# Minibinder design against a bacterial DUF3313 domain-containing protein

Target sequence: MQRVRTTLFLAFALVNSGCLSTILGTKENKSKDYHMPAPGRGWDTIDPAEADAAYRNEKDNAILNISSTCGEERFRSLEELTKVVLRQLPDNTVSAPSRPMTIGGHPGLVTDAKGTVDGEDLDVRVAVVRSPKCIYDIILAGRKLDSSSQLAFDTALAGFSEGSKR

Starting binder: QEEEEEEEEEEEEIELILYYQSRFLAIRIQFLRQELKEAEENGEDNDDTREEIRALRKRLRKREEMLEMFKELRERFERARQ

Computed backbone of the complex, before any changes:
């Protein structure tokens, strides 16, 4: 137990010294070999921040983003990955079971949840997809998601693909 | 050996937690930027929203730095094993 915390403290000290290597790791952990179409009418491309791509629907006040991780996390179960995602949503509640789904020919799991971020109510739909190469997660978020936003999410997932197409 | 496996699982879980915390912080920032844009279009000053965005960006940046540190540490351990 102390060895794990000692390792973490040493890592923090290195960051405080201001010597960060931005060359390694972060770009290599992203997938360069996938496609998901934009969700369609009413959705504009926005700054993805930490995701790979992000879109906003002004009418619905909803955000859709997709990100990828090509590391050891791809060996976790879809259920474990989904639990980790939803645990980061404060006050999260899941009223219906997660739904298994094949996405781009790969196993996936889709879950609807509610929660808060900084005191703001949030509806989310999360898809997690596991390929032999990477984990992909697609998050739809809005203060009140409706069926049109959920349909746009499902339509984008239907166009998701990894590999082969160039 | 069992203790080493538990430590590796804890480190992977922490990275994944930081990763998804960053995703939700980014989503919140994107909603606040929209609120700020709407206030500016109406000629309103919204200093509280700007300050909240700055605070969330700082939290987000710290998590990004921690993720980079964990990735570098993992790569060092992997090289040492080979």
């Amino acid at each position: 137990m102390q060895r794990v915390r000692t390792t973490l403290f040493l890592a923090f000290a290195l960051v405080n010294s201001g010597c960060l290597s931005t060359i390694l790791g972060t770009k290599e952990n992203k997938s360069k070999d996938y496609h998901m179409p934009a969700p369609g009418r009413g959705w504009d491309t926005i700054d993805p921040a930490e995701a790979d791509a992000a879109y906003r629907n002004e009418k619905d006040n909803a955000i859709l983003n997709i990100s990828s991780t090509c590391g050891e996390e791809r060996f976790r179960s879809l259920e474990e990955l989904t639990k980790v995602v939803l645990r980061q949503l404060p006050d999260n509640t899941v009223s219906a079971p997660s739904r298994p789904m094949t996405i781009g020919g790969h196993p996936g799991l889709v879950t609807d949840a509610k929660g808060t971020v900084d005191g703001e109510d949030l509806d989310v739909r999360v898809a997690v997809v596991r390929s032999p190469k990477c984990i992909y997660d697609i998050i739809l978020a809005g203060r009140k998601l409706d069926s049109s936003s959920q349909l746009a999410f499902d339509t984008a997932l239907a166009g998701f693909s990894e590999g082969s197409k160039r | 050996q069992e203790e080493e496996e538990e430590e590796e699982e804890e480190e992977e879980e922490i990275e994944l937690i930081l990763y998804y915390q960053s995703r939700f912080l980014a989503i919140r920032i994107q909603f606040l930027r929209q609120e700020l844009k709407e206030a500016e279009e109406n000629g309103e000053d919204n200093d509280d929203t700007r300050e909240e965005i700055r605070a969330l960006r700082k939290r987000l940046r710290k998590r990004e730095e921690m993720l980079e540190m964990f990735k570098e540490l993992r790569e060092r351990f992997e090289r040492a094993r080979q």

All structures and binding outcomes here are computer predictions, not measurements.

## 1. Gln30Leu

The Gln30Leu mutant was predicted to be affinity-enhancing and replaced the starting binder as the working design. Both side chains, on the binder's first helix, lay against target Ile46 and Ile63. Leucine probably suited these hydrophobic partners better than a polar amide did, although the binder also shifted and formed new salt bridges through its second helix.

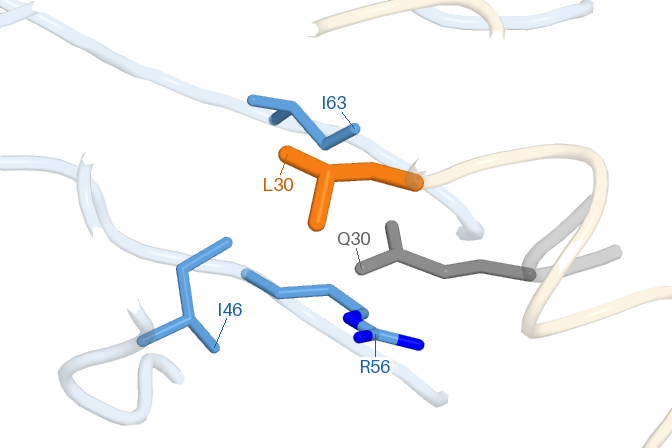
Gln30Leu, with the old side chain in gray, the new one in orange, and target Ile46, Arg56 and Ile63 in blue. The close-ups each come from a single predicted structure, whose polar contacts are dashed; a bond that most other predictions lack is treated as absent in the text.

## 2. Gln34Ala

Relative to the working design, Gln34Ala seemed to disfavor complex formation in the model, and it was dropped. Gln34, on the first helix, had hydrogen-bonded to target Arg56. Alanine still touched that residue, but its methyl group cannot hydrogen-bond, which may explain the loss.

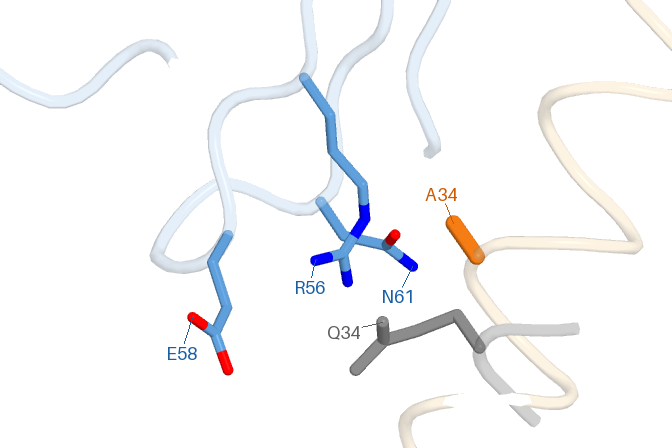
Gln34Ala beside target Arg56, Glu58 and Asn61.

## 3. Glu12Arg, Leu16Val and Ile27Leu

The form with Glu12Arg, Leu16Val and Ile27Leu was predicted to perform worse than the working design and was set aside. On the first helix, Arg12 turned a marginal contact with target Glu72 into a salt bridge, and Leu27 reached target Ile63 as well as Ala141. The shorter Val16 kept target Glu73 and Val84 but exchanged Arg76 for Leu81. The added contacts evidently did not suffice, though no single mutation could be blamed.

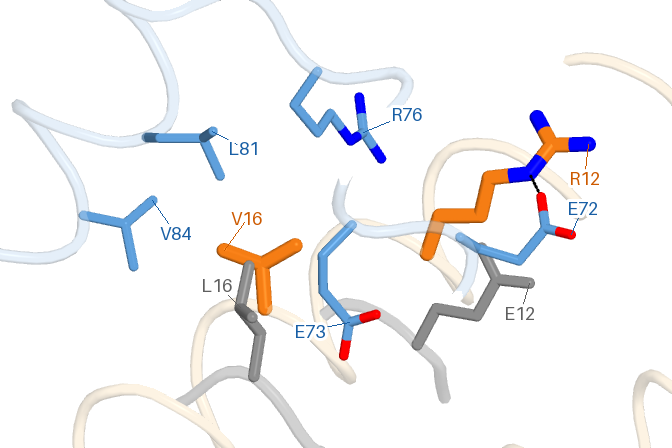
Leu16Val and Glu12Arg with target Glu72, Glu73, Arg76, Leu81 and Val84.

## 4. Arg63Tyr

Arg63Tyr was a predicted regression from the working design and was not kept. Arg63, on the second helix, had formed a salt bridge with target Asp118, which the neutral tyrosine only grazed. Losing a positive charge near this acidic loop was a plausible cause.

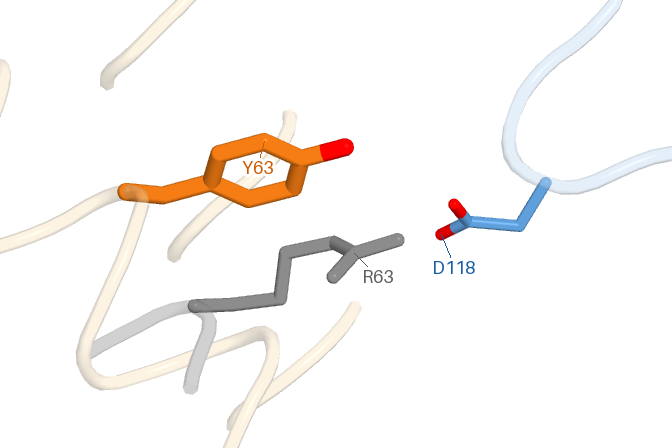
Arg63Tyr near target Asp118.

## 5. Lys71Phe

With Lys71Phe, predicted binding deteriorated, so lysine stayed. This second-helix residue had paired with target Glu50, whereas phenylalanine found no lasting partner. The mutation apparently gave up a salt bridge without gaining hydrophobic contact.

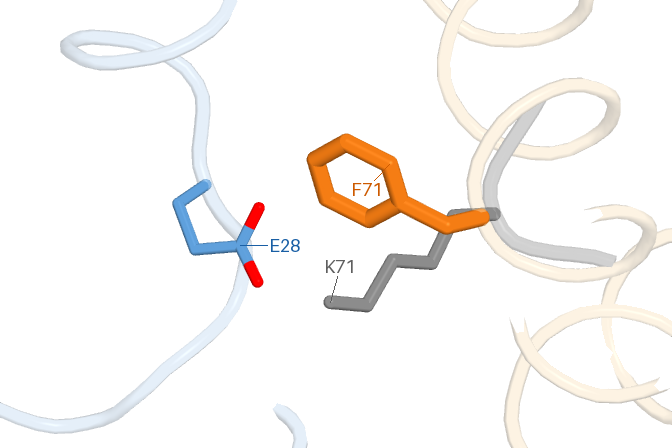
Lys71Phe with target Glu28.

## 6. Ala26Lys and Glu78Ser

Ala26Lys with Glu78Ser was predicted to be strongly affinity-reducing, and both were discarded. Ala26, on the first helix, had rested against target Glu50, while Glu78, on the second, had only brushed target Glu28 and Asn29. The mutant could not be placed reliably on the target, so its contacts offered no explanation.

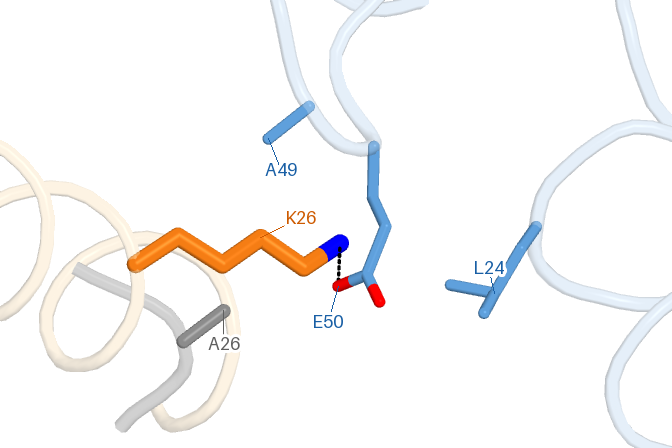
Ala26Lys with target Leu24, Ala49 and Glu50.

## 7. Ala26Asn and Glu38Asp

Ala26Asn with Glu38Asp seemed to favor complex formation in the model, and both entered the working design. Asn26 preserved the contact with target Glu50 and added a hydrogen bond to the backbone of target Pro48. Position 38, further along the first helix, had no stable partner before or after. A small amide reaching the target loop was the likelier explanation, but the mutations were not tested separately.

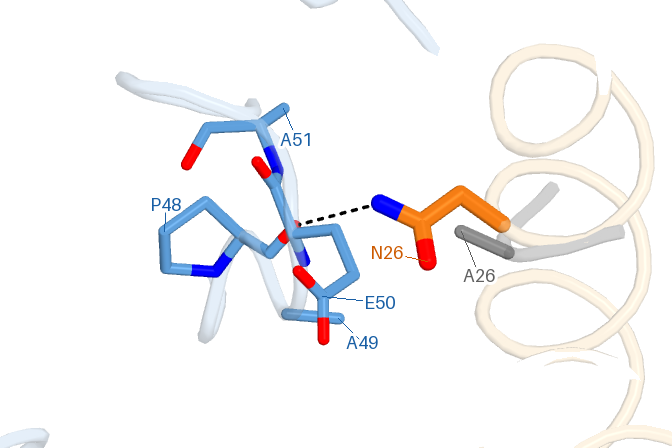
Ala26Asn beside target Pro48, Ala49, Glu50 and Ala51.

## 8. Leu16Val

The Leu16Val form was predicted to perform far worse than the working design, and leucine was retained. From the first helix, Leu16 had spanned target Glu73, Arg76, Leu81 and Val84, while valine reached only Arg76 and Val84. Valine was probably too short to fill this patch, which may also have contributed to the result of design 3.

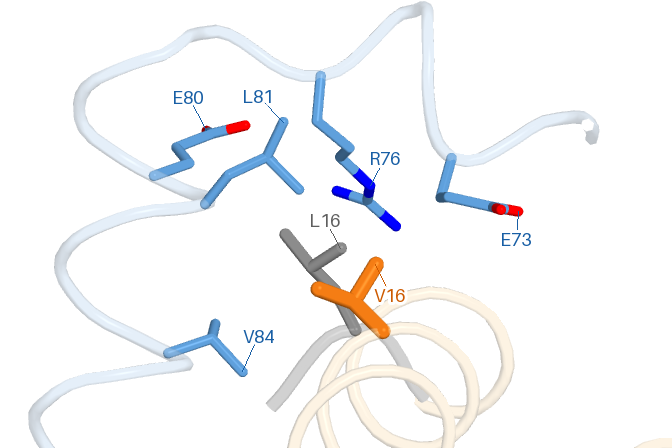
Leu16Val with target Glu73, Arg76, Glu80, Leu81 and Val84.

## 9. Ile17Asp, Phe31Met, Arg33Phe and Gln34Ala

Together, Ile17Asp, Phe31Met, Arg33Phe and Gln34Ala were a predicted improvement on the working design, and all four first-helix mutations were carried forward. Ile17 had simply leaned on target Arg87, whereas aspartate formed a salt bridge with it and a hydrogen bond with target Gln88, a good chemical match for a carboxylate.

Met31 kept target Ile63 and Leu122 but traded Asn61 and Ala141 for Gly142. Position 33 lost its salt bridge with target Asp47, and position 34 moved from target Arg56 to Asn61. Asp17 was a plausible source of the gain, though it was not isolated. Gln34Ala had been unfavorable alone and may have been a passenger.

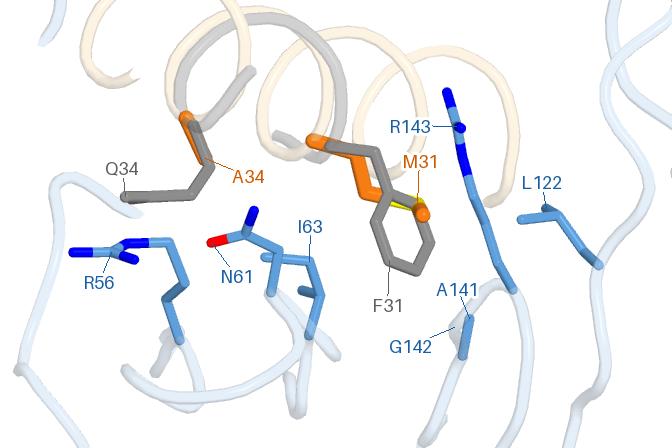
Phe31Met and Gln34Ala with target Arg56, Asn61, Ile63, Leu122, Ala141 and Gly142.

## 10. Leu56Phe

With Leu56Phe, predicted binding deteriorated sharply, and the mutation was dropped. Leu56, on the second helix, had scarcely reached target Asp118, while phenylalanine pressed against both Val117 and Asp118. The binder shifted, and its Ala34 lost contact with target Asn61. The larger ring may have disturbed the fit elsewhere.

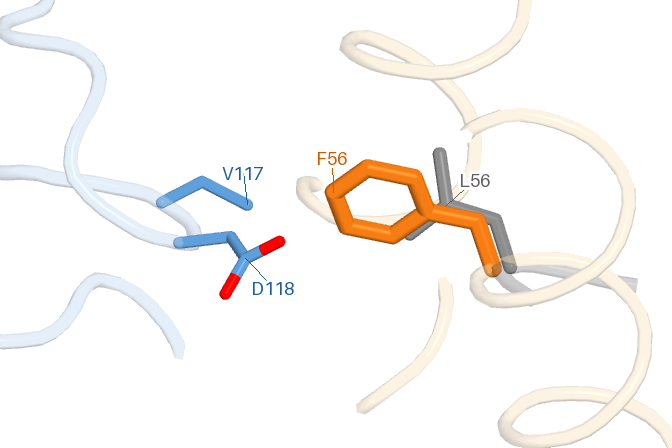
Leu56Phe beside target Val117 and Asp118.

## 11. Arg63Lys

The Arg63Lys mutant was predicted to be strongly affinity-reducing and was not adopted. In the working design, Arg63 now formed a salt bridge from the second helix to target Glu50. Lysine kept the charge but made no persistent contact, suggesting that arginine's longer reach or broad guanidinium group mattered.

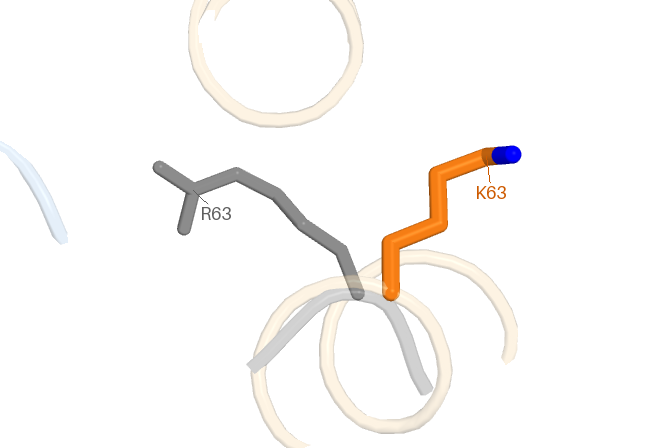
Arg63Lys, with no target residue close enough to be drawn.

## 12. Leu16Tyr, Phe24Met and Lys71Arg

Leu16Tyr, Phe24Met and Lys71Arg together seemed to strongly disfavor complex formation in the model, so the working design stood. On the first helix, Phe24 had nestled among target Val85, Gln88, Leu89, Val124 and Ile139, and methionine lost the last two. Tyr16 added target Leu81 to Arg76 and Val84, while position 71 had no regular partner in either form. Poorer filling of the largely hydrophobic pocket around position 24 was one possible cause, and the bulk of Tyr16 another.

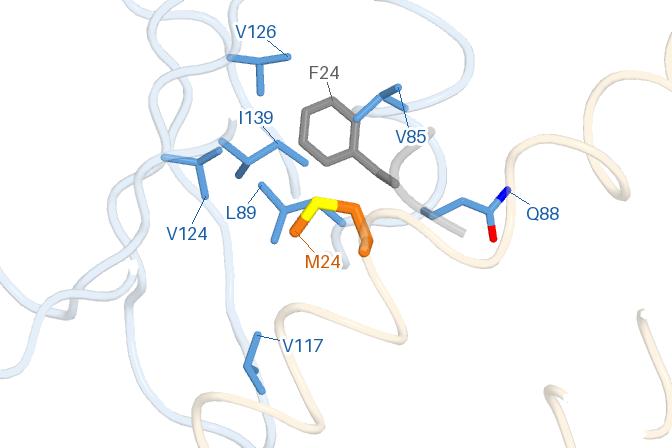
Phe24Met among target Val85, Gln88, Leu89, Val124 and Ile139.

## 13. Met31Phe

The Met31Phe form was predicted to perform better than the working design and replaced it. The restored first-helix phenylalanine kept target Ile63 and Leu122 and regained Asn61 and Ala141 in place of Gly142. A rigid ring probably filled this site better than flexible methionine, suggesting that design 9 had gained despite Phe31Met.

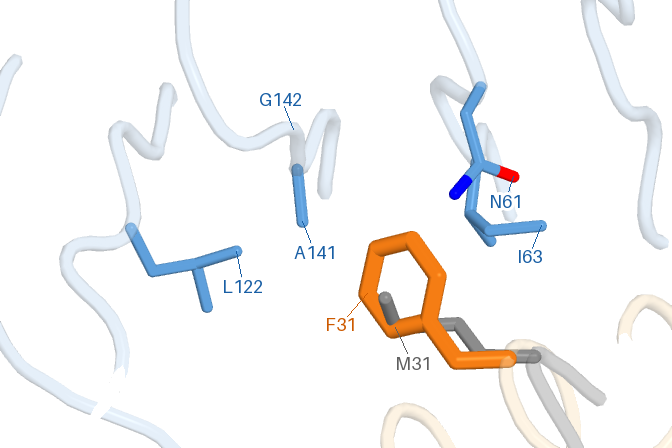
Met31Phe with target Asn61, Ile63, Leu122, Ala141 and Gly142.

## 14. Arg63Tyr and Glu75Ala

Arg63Tyr with Glu75Ala was a large predicted regression, and neither was kept. Neither second-helix position touched the target consistently before or after, so their direct contacts did not explain the result. The binder shifted, losing the salt bridge from its Glu13 to target Arg76 and the hydrogen bond from its Arg23 to target Thr69.

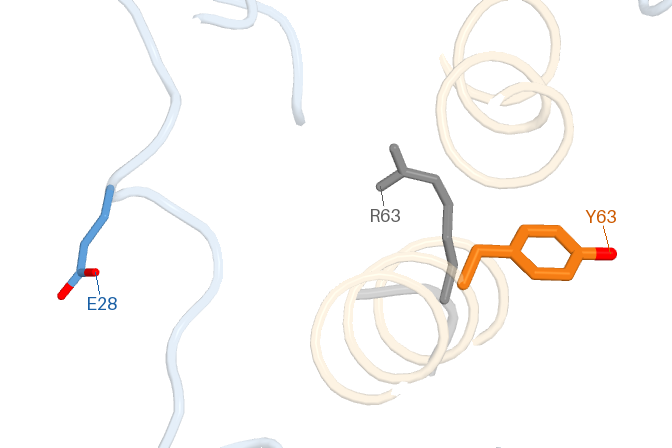
Arg63Tyr with target Glu28.

## 15. Asp17Ala, Phe24Ile and Asp48Ala

With Asp17Ala, Phe24Ile and Asp48Ala, predicted binding deteriorated greatly, and all three were discarded. Ala17 gave up the polar bonds to target Arg87 and Gln88 and merely skimmed Val84. Ile24 retained target Gln88 and Leu89 but lost Val85, Val124 and Ile139. Position 48, on the second helix, had no settled contact in either form. Either first-helix loss could have driven the decline.

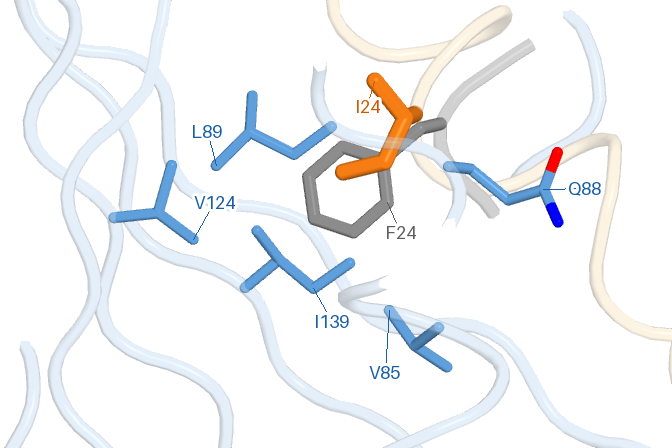
Phe24Ile among target Val85, Gln88, Leu89, Val124 and Ile139.

## 16. Glu11Ile, Glu68Lys and Glu78Tyr

The mutant carrying Glu11Ile, Glu68Lys and Glu78Tyr was predicted to be affinity-enhancing and became the working design. Glu68, on the second helix, had hydrogen-bonded to target Thr26, while lysine only grazed target Ser21 and Thr22. Positions 11 and 78 had no stable partners in either form, so local contacts did not account for the gain.

The binder shifted, with its Tyr19 gaining a hydrogen bond to the backbone of target Ser68 and its Arg74 a salt bridge with target Glu72. Removing three glutamates may also have eased repulsion from the target's acidic residues.

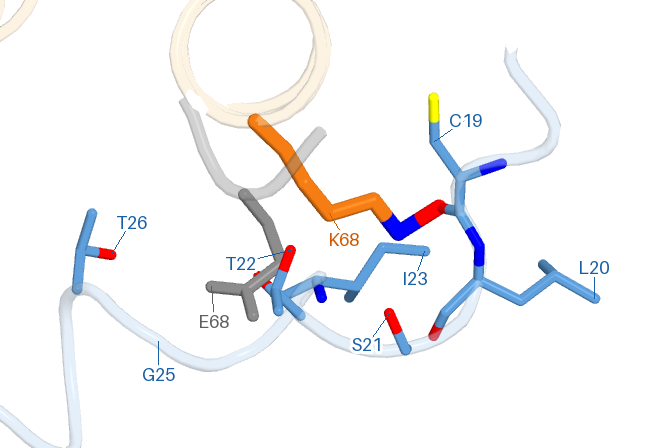
Glu68Lys near target Ser21, Thr22 and Thr26.

## Final design

Design 16 was the best overall and was predicted to bind far better than the starting binder. It carried Glu11Ile, Ile17Asp, Ala26Asn, Gln30Leu, Arg33Phe, Gln34Ala, Glu38Asp, Glu68Lys and Glu78Tyr.

Final sequence: QEEEEEEEEEIEEIELDLYYQSRFLNIRILFLFAELKDAEENGEDNDDTREEIRALRKRLRKREEMLKMFKELRERFYRARQ

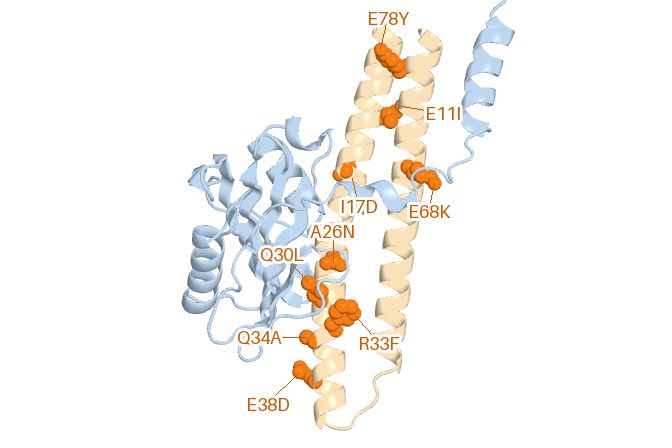
The final complex, with the target in pale blue, the binder in pale orange and the side chains that differ from the start as orange spheres.

## What the predictions favored

The predictions favored an interface carried by the binder's first helix, with hydrophobic side chains sized to their sites. Single mutations supported leucine at 16 against target Arg76 and Val84, leucine at 30 against target Ile46 and Ile63, and phenylalanine at 31 against target Ile63, Leu122 and Ala141. Combined mutations pointed, less firmly, to phenylalanine at 24 reaching target Val124 and Ile139.

Around this core, the favored designs had aspartate at 17 for target Arg87 and Gln88, and asparagine at 26 for the backbone of target Pro48 and Glu50, though neither was tested alone. Binder Tyr19, Tyr20 and Arg23, the last paired with target Asp137, also lined the interface but were never varied. On the second helix, every design that replaced Arg63 fared worse, although its changing contacts left the reason uncertain.

The predictions disfavored valine at 16, methionine at 31, and phenylalanine at 56 or 71, as well as alanine at 34 when introduced alone. Designs with methionine or isoleucine at 24, or lysine at 26, also fared badly, though each carried other mutations.